# Editing a nanobody against an archaeal nucleotidyltransferase domain

An isoleucine in a helix near the end of the chain marks this binding site, a greasy side chain with lysines close by. It belongs to our target, a nucleotidyltransferase domain-containing protein from a Candidatus Pacearchaeota archaeon.

Target sequence: MDKKKSIKIIKEFAKKLGKEYDIERIIFFGSRATGNYSRDSDIDLIIVSEDFKGMNRLQRGVNMYNYWPWIIPVDFICLTKNEFNQLKNKITIVQQAIKEGILFN

Starting nanobody: QVQLVESGGGSVQAGGSLRLSCAASGTTFSINAMGWFRQAPGKEREGVAALHRRLDFPYYADSVKGRFTVSLDNAKNTVYLQMNSLKPEDTALYYCAANTGGSLKLLSPDVYDYWGQGTQVTVSA

The predicted pose of the binder on its target:
């Protein structure tokens, strides 16, 4: 699946999710965002929302799959605003996503 | 349409400092990031520094880290480049650029939609 189709799917996902969550940002990253991907590569997403406060990591990820009806592998990294800000300033996958990714509103 | 106007270039001795400014006008609400690029004669244009408005995250080329600081005044739609400890190899034509898309590869010239005319920086030994 090419980058253009991935972007279209992510926009539809973001629209659905935004009806239930106050989404600060979504970053599409990883091999499908850069175009250097294999057939089996996941879509990799960072999702930032204050609505994740009080949820553990498993709850956040599981809840996101309710808004992902496509049969396309996806990996969610769900962060609060504070968690995102802490991780962006260290050598982390979040910092790398900021350098290589695509920001969605 | 966005227009970009650079200022602050000039000549300085090695070890000196310069501060570049770039003011954006027009449909500035569409700007997501602003960046500084440079091109020496016979070389390709290279990314120097950039700042994303929404992420508050500075990007730097390895060759300028610790010497250059990028900053953004959102109220004035103006990006600045403070260049300290200048070296002769910093001599180049410096360009301001604005990104209106979603890509975060902000040191790549390919992701920028608008460009200024450039301001010359010359660092003598």
């Amino acid at each position: 699946m090419d980058k253009k189709k991935s972007i279209k799917i992510i926009k539809e996902f973001a629209k659905k999710l935004g009806k239930e969550y106050d989404i600060e940002r979504i970053i599409f990253f990883g091999s499908r965002a850069t175009g250097n991907y294999s057939r089996d590569s996941d879509i990799d997403l960072i999702i930032v929302s204050e609505d994740f406060k009080g949820m553990n990591r498993l709850q956040r990820g599981v809840n996101m799959y309710n808004y992902w009806p496509w049969i396309i592998p996806v990996d969610f990294i769900c962060l609060t605003k504070n968690e995102f800000n802490q991780l962006k300033n260290k050598i982390t996958i979040v910092q790398q996503a900021i350098k290589e990714g695509i920001l969605f509103n | 349409q966005v227009q970009l106007v650079e200022s602050g270039g000039g000549s300085v001795q090695a070890g000196g400092s310069l501060r570049l400014s770039c003011a954006a006008s027009g449909t500035t609400f569409s700007i997501n990031a602003m960046g500084w690029f440079r091109q020496a004669p016979g070389k390709e244009r290279e990314g120097v520094a950039a700042l994303h408005r929404r992420l508050d995250f500075p990007y730097y080329a390895d060759s300028v880290k610790g010497r250059f600081t990028v900053s953004l005044d959102n109220a004035k739609n103006t990006v600045y480049l403070q260049m300290n400890s200048l070296k002769p190899e910093d001599t180049a034509l410096y360009y301001c650029a604005a990104n209106t898309g979603g890509s975060l590869k902000l040191l790549s010239p390919d992701v920028y939609d608008y460009w200024g005319q450039g301001t010359q920086v010359t660092v003598s030994a």

Every structure and effect described here comes from computer prediction, with nothing measured at the bench. Numbering runs sequentially along each chain rather than following an antibody scheme.

That isoleucine is target Ile98, and the binder approaches it with its CDR2 and CDR3 loops. Each design edits the running best, initially the starting nanobody. Edits always refer to the binder.

## Design 1: L55E+F57T+L104Y

Problem: In CDR2, binder Leu55 rests against target Arg25, Phe84 and Ile98, and binder Phe57 against target Lys88, Gln95, Ile98 and Lys99. In CDR3, binder Leu104 meets target Ile27, Ile98, Gly101 and Leu103. Would this variant outcompete the running best?

Solution: No, it is predicted to lose badly, with no reliable placement on the target. Making three hydrophobic contacts more polar probably costs too much, though their shares cannot be separated.

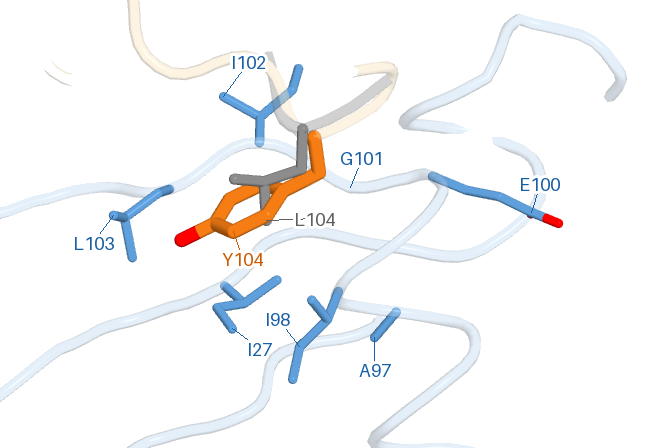
L104Y overlaid on the earlier pose near target Ile27, Ile98 and Leu103, with the old side chain gray, the new one orange and target residues blue. Throughout, dashed lines are the polar contacts of just the one model drawn; the discussion ignores those that don't recur across predictions.

## Design 2: L104I

Problem: Besides its hydrophobic contacts, binder Leu104 makes a backbone hydrogen bond with target Gly101. Does isoleucine make the binder stickier?

Solution: No, it is predicted to be far less sticky, and its position becomes uncertain. Isoleucine is just as greasy but branches nearer the backbone, so shape appears to matter here.

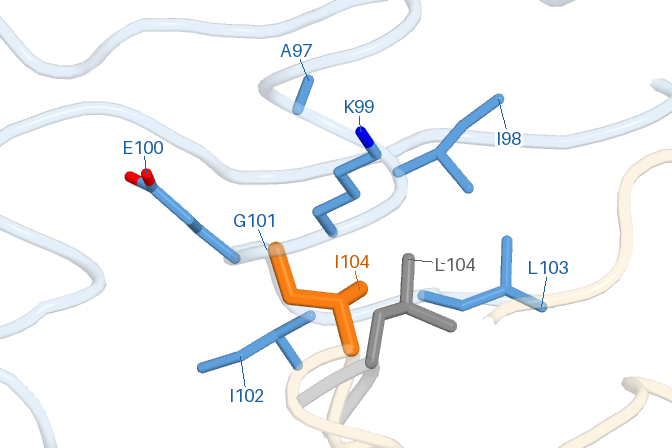
L104I overlaid on the earlier pose near target Ile98, Gly101 and Leu103.

## Design 3: R54H+L104T

Problem: Binder Arg54, in CDR2, hydrogen-bonds to target Asn105 and, through backbone, target Arg25. Binder Leu104 lies against target Ile98. Is weaker binding predicted for this pair?

Solution: Yes, much weaker binding is predicted, without a clear docking arrangement. Threonine branches like isoleucine and adds polarity, which may suffice to explain the loss.

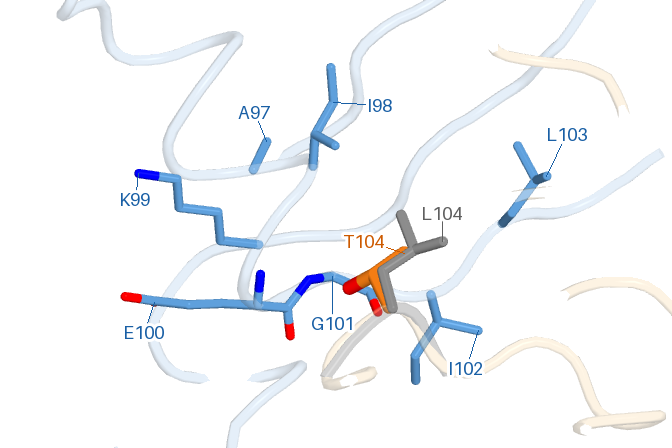
L104T overlaid on the earlier pose near target Ile98, Gly101 and Leu103.

## Design 4: L55F+D56L+F57K

Problem: Binder Leu55 and Phe57 flank target Ile98, while binder Asp56 only grazes target Lys88. Does this CDR2 rewrite render the binder less effective?

Solution: Yes, far less effective in the prediction, which finds no convincing fit. Phenylalanine may crowd leucine's space, and lysine brings positive charge toward target Lys88 and Lys99.

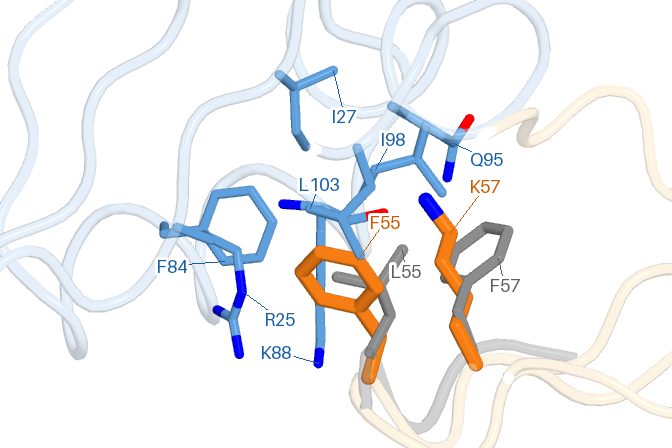
L55F and F57K overlaid on the earlier pose near target Phe84, Lys88 and Ile98.

## Design 5: A33G

Problem: Binder Ala33, in CDR1, has no consistent contact with the target. Is the glycine variant predicted to bind more or less avidly?

Solution: About equally avidly, by prediction, so the edit is not kept. Glycine also stays clear of the target. The backbone hydrogen bond between binder Arg54 and target Arg25 disappears at little apparent cost.

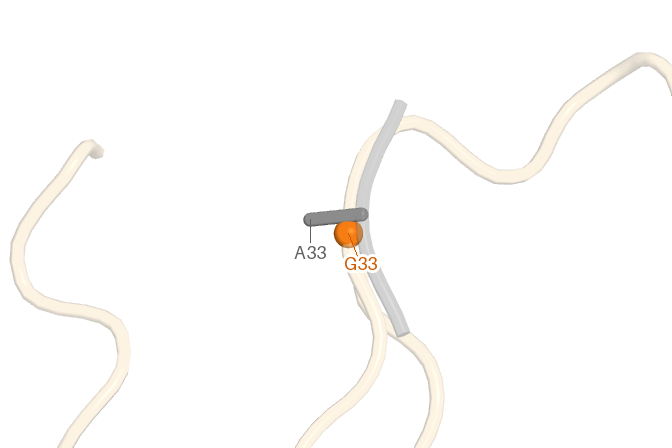
A33G, with no target residue near enough to draw.

## Design 6: F57Q+L104I

Problem: Binder Phe57 and Leu104 both touch target Ile98. Would glutamine and isoleucine outcompete them?

Solution: No, a heavy loss is predicted, with no dependable binding mode. L104I does this alone, so we learn little about glutamine.

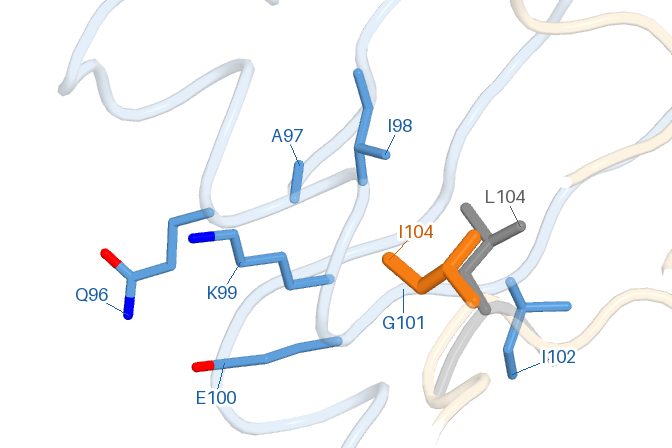
L104I overlaid on the earlier pose near target Ala97, Ile98 and Gly101.

## Design 7: F57I+L104Y

Problem: Binder Phe57 lies along target Gln95 and Lys99, and binder Leu104 reaches target Ile27. Do isoleucine and tyrosine make the binder stickier?

Solution: No, it is modelled as much less sticky, and its placement is unreliable. Isoleucine lacks the ring's broad face and tyrosine may be too bulky; either could be responsible.

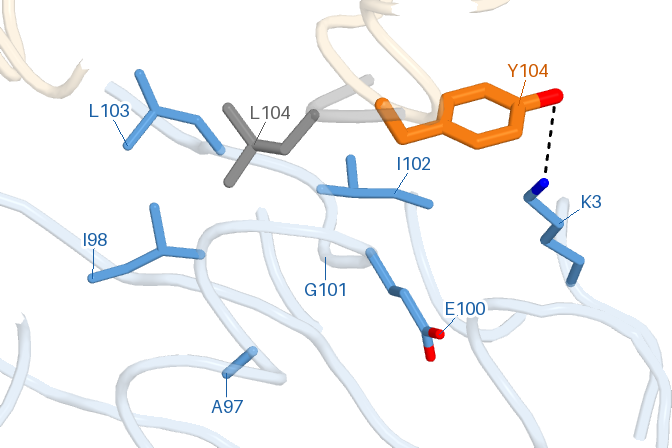
L104Y beside target Ile98, Gly101 and Leu103.

## Design 8: Y59M

Problem: Binder Tyr59, in CDR2, touches target Ile98 and Lys99 and hydrogen-bonds to the Ile98 backbone. Is weaker binding expected with methionine?

Solution: Yes, weaker binding is expected, and the docking becomes uncertain. Methionine has neither ring nor hydroxyl, suggesting that greasiness alone cannot replace tyrosine.

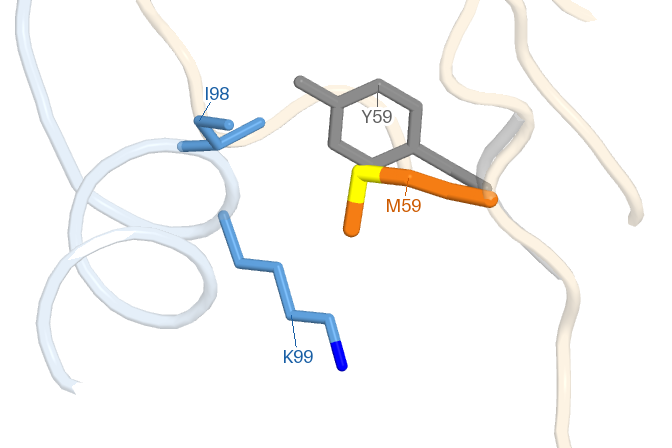
Y59M overlaid on the earlier pose near target Ile98 and Lys99.

## Design 9: S103E

Problem: Binder Ser103, in CDR3, just brushes target Gly101 and Ile102. Does glutamate render the binder less effective?

Solution: No, it is predicted to be more effective and becomes the running best. Binder Glu103 forms a salt bridge with target Lys3 and leans against target Ile102. These gains seem to outweigh two lost contacts, binder Tyr59's packing with target Ile98 and binder Leu104's with target Ile27.

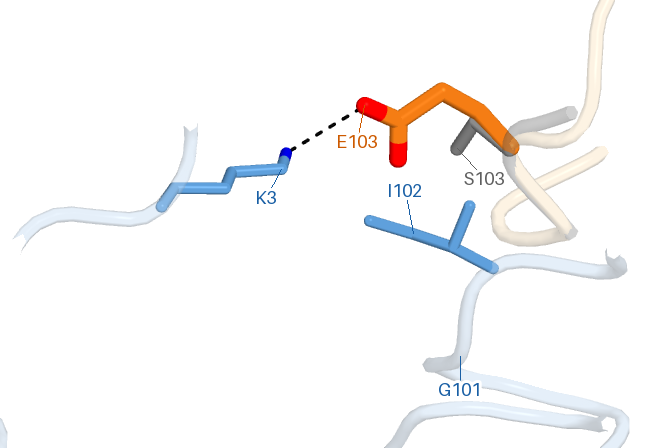
S103E beside target Lys3, Gly101 and Ile102.

## Design 10: L55F+F57Q+G102H

Problem: Binder Leu55 and Phe57 cover target Ile98, and binder Gly102, in CDR3, pairs backbone to backbone with target Leu103. Is this variant expected to bind more or less avidly?

Solution: Far less avidly, says the prediction, which yields no trustworthy complex. Disturbed CDR2 packing is a plausible cause, while histidine's part is unknown.

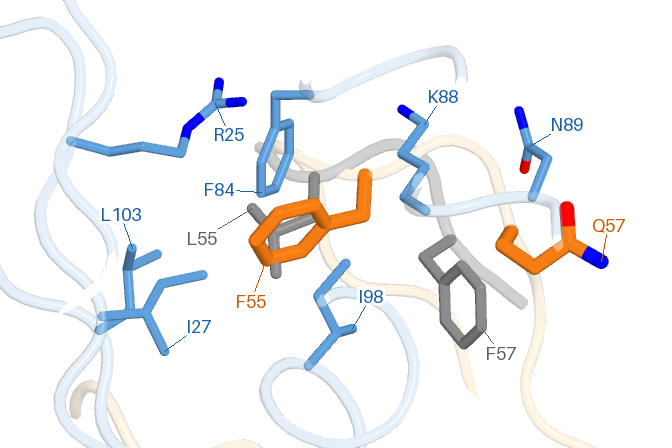
L55F and F57Q overlaid on the earlier pose near target Phe84, Lys88 and Ile98.

## Design 11: G102I+E103F

Problem: Binder Gly102 hydrogen-bonds with target Leu103, and binder Glu103 pairs with target Lys3. Would two hydrophobic replacements outcompete the running best?

Solution: No, they are predicted to lose. Both touch target Ile102, the backbone bond survives, and binder Tyr59 regains its packing with target Ile98. However, the salt bridge goes and binder Lys65 nears the like-charged target Lys99, so poorer electrostatics may explain the decline.

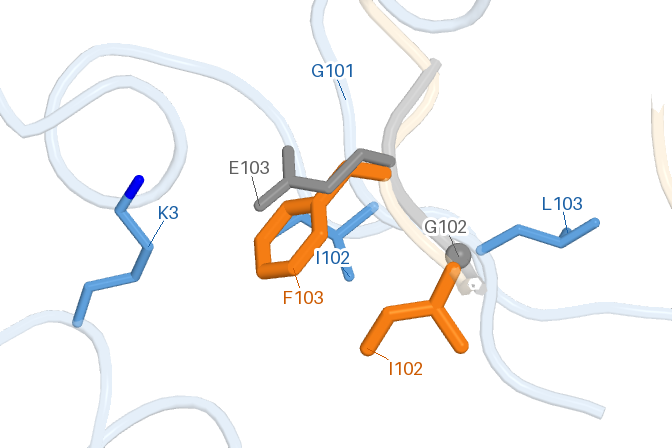
G102I and E103F beside target Lys3, Ile102 and Leu103.

## Design 12: R54P+F57M+L104V

Problem: Binder Arg54 contacts target Arg25 and Asn105, while binder Phe57 and Leu104 meet target Ile98. Do these edits make the binder stickier?

Solution: No, it is computed to be far less sticky, with no settled orientation. Valine shares isoleucine's early branching, and proline could also distort CDR2.

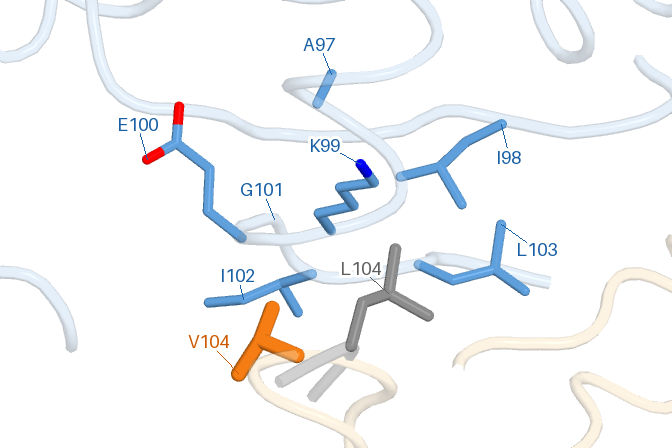
L104V overlaid on the earlier pose near target Ile98, Gly101 and Leu103.

## Design 13: D56N+G102S+L104F

Problem: Binder Asp56 skims target Lys88, and binder Gly102 and Leu104 make backbone bonds with target Leu103 and Gly101. Is weaker binding predicted here?

Solution: Yes, much weaker binding is predicted, and the complex is poorly defined. The other edits are modest, so suspicion falls on a ring replacing binder Leu104.

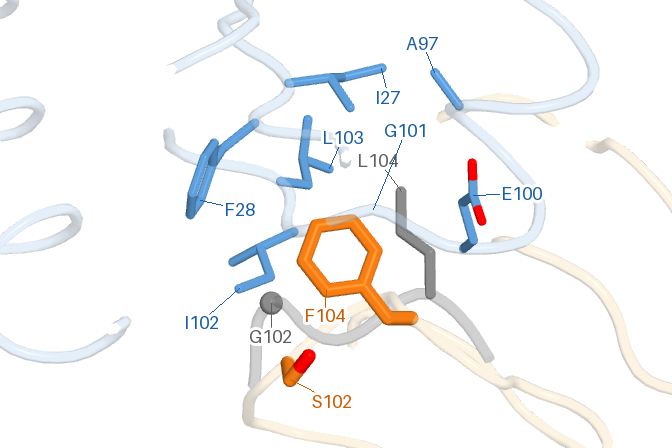
L104F and G102S overlaid on the earlier pose near target Ile27, Gly101 and Leu103.

## Design 14: L55W+Y59S+L104P

Problem: Binder Leu55, Tyr59 and Leu104 all contact target Ile98, the tyrosine through a hydrogen bond. Does replacing them render the binder less effective?

Solution: Yes, far less effective in the model, which cannot place it with confidence. Tryptophan may be too large and serine too short, while proline lacks a backbone hydrogen-bond donor.

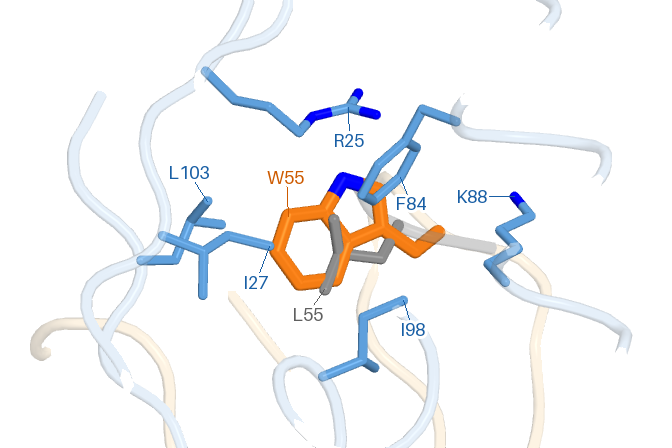
L55W overlaid on the earlier pose near target Arg25, Phe84 and Ile98.

## Design 15: R54E+G102R+D110E

Problem: Binder Arg54 contacts target Arg25 and Asn105, binder Gly102 pairs with target Leu103, and binder Asp110, in CDR3, makes no lasting contact. Is this variant predicted to bind more or less avidly?

Solution: More avidly, by prediction, and all three edits carry forward. Binder Glu54 keeps the backbone bond to target Arg25 and hydrogen-bonds to target Asn105. Binder Arg102 keeps its backbone pairing, adds a hydrogen bond to the target Leu103 backbone, and lies against target Ile102 and Phe104. Binder Glu110 stays off the interface.

The extra contacts may offset arginine's closeness to positive target Lys11, and glutamate may suit the neighborhood of target Arg25. No single edit can take the credit.

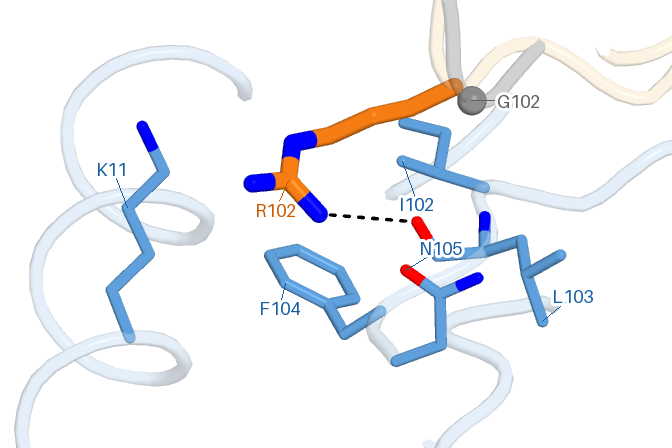
G102R beside target Lys11, Ile102, Leu103 and Phe104.

## Design 16: L55P+Y59T+L104V

Problem: Binder Leu55 and Leu104 nestle against target Ile98, and binder Tyr59 bonds to its backbone. Would smaller residues outcompete them?

Solution: No, they are predicted to lose by a wide margin, leaving the docking unresolved. The shorter side chains probably cannot reach the same surfaces.

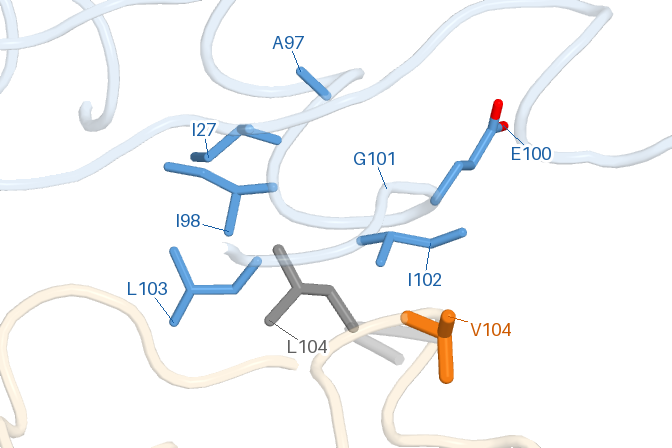
L104V overlaid on the earlier pose near target Ile27, Ile98 and Leu103.

## Design 17: R102W+E103F+K105E

Problem: Binder Arg102 lies along target Ile102 to Phe104, and binder Glu103 pairs with target Lys3. Binder Lys105, in CDR3, lightly touches target Lys99 and Gly101. Do these edits make the binder stickier?

Solution: No, it is expected to be far less sticky, with no credible fit. Phenylalanine cannot make the salt bridge, and the new glutamate may be repelled by target Glu100.

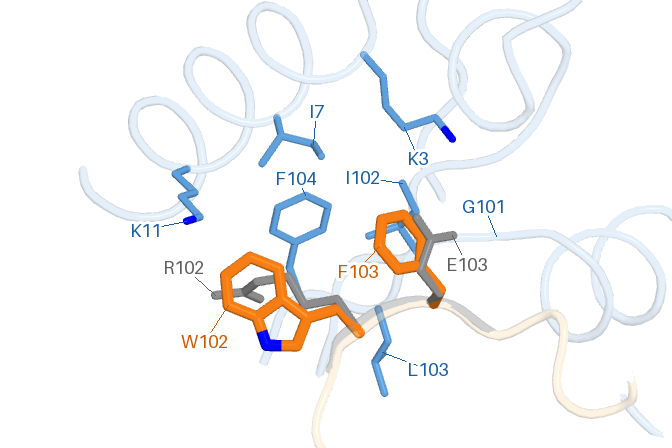
R102W and E103F beside target Lys3, Lys11, Ile102 and Phe104.

## Design 18: P58T+K105R

Problem: Binder Pro58, in CDR2, has no steady partner on the target, and binder Lys105 only skirts target Lys99 and Gly101. Is weaker binding expected from these edits?

Solution: No, better binding is predicted, and both edits are kept. Binder Arg105 settles against target Glu100, binder Thr58 makes no steady contact, and binder Glu54 loses its backbone bond to target Arg25. Arginine may suit its acidic neighbor, although no salt bridge appears, and threonine could help by changing the loop's shape.

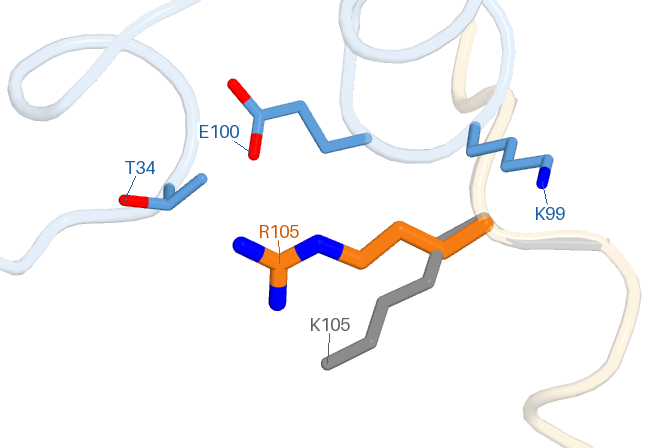
K105R beside target Lys99 and Glu100.

## The resulting nanobody

Design 18 is the overall best, carrying R54E+P58T+G102R+S103E+K105R+D110E. Its interface is confidently modelled, and its predicted binding is far better than the starting nanobody's.

Final sequence: QVQLVESGGGSVQAGGSLRLSCAASGTTFSINAMGWFRQAPGKEREGVAALHRELDFTYYADSVKGRFTVSLDNAKNTVYLQMNSLKPEDTALYYCAANTGRELRLLSPEVYDYWGQGTQVTVSA

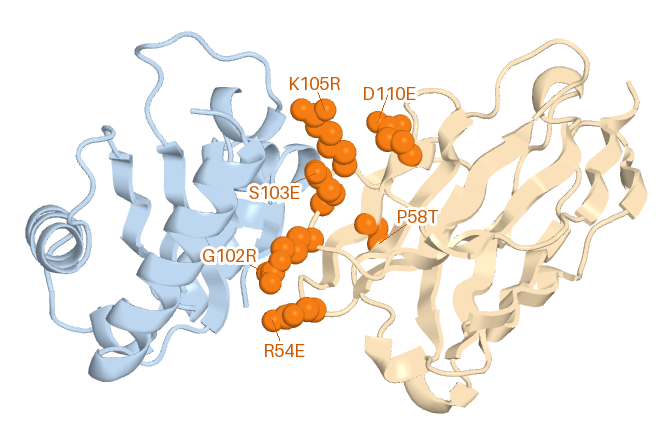
The whole final complex, with the target pale blue, the binder pale orange and side chains that differ from the start as orange spheres.

## What this target wants

The predictions favor keeping binder Leu55, Phe57, Tyr59 and Leu104 around target Ile98. Position 104 appears to need leucine's shape, since even isoleucine fares badly. Position 59 favors tyrosine, whose hydroxyl can reach the target backbone. Leucine at 55 and phenylalanine at 57 also look worth preserving, though neither is edited alone.

At the rim, the predictions favor longer, charged side chains. The clearest case is binder Glu103, which reaches target Lys3. Binder Glu54 by target Asn105, Arg102 along the target's final strand and Arg105 against target Glu100 belong to improved designs, but their individual contributions are unresolved.

The predictions argue against resizing the central hydrophobic residues or making them polar, and against trading the salt bridge to target Lys3 for more hydrophobic bulk.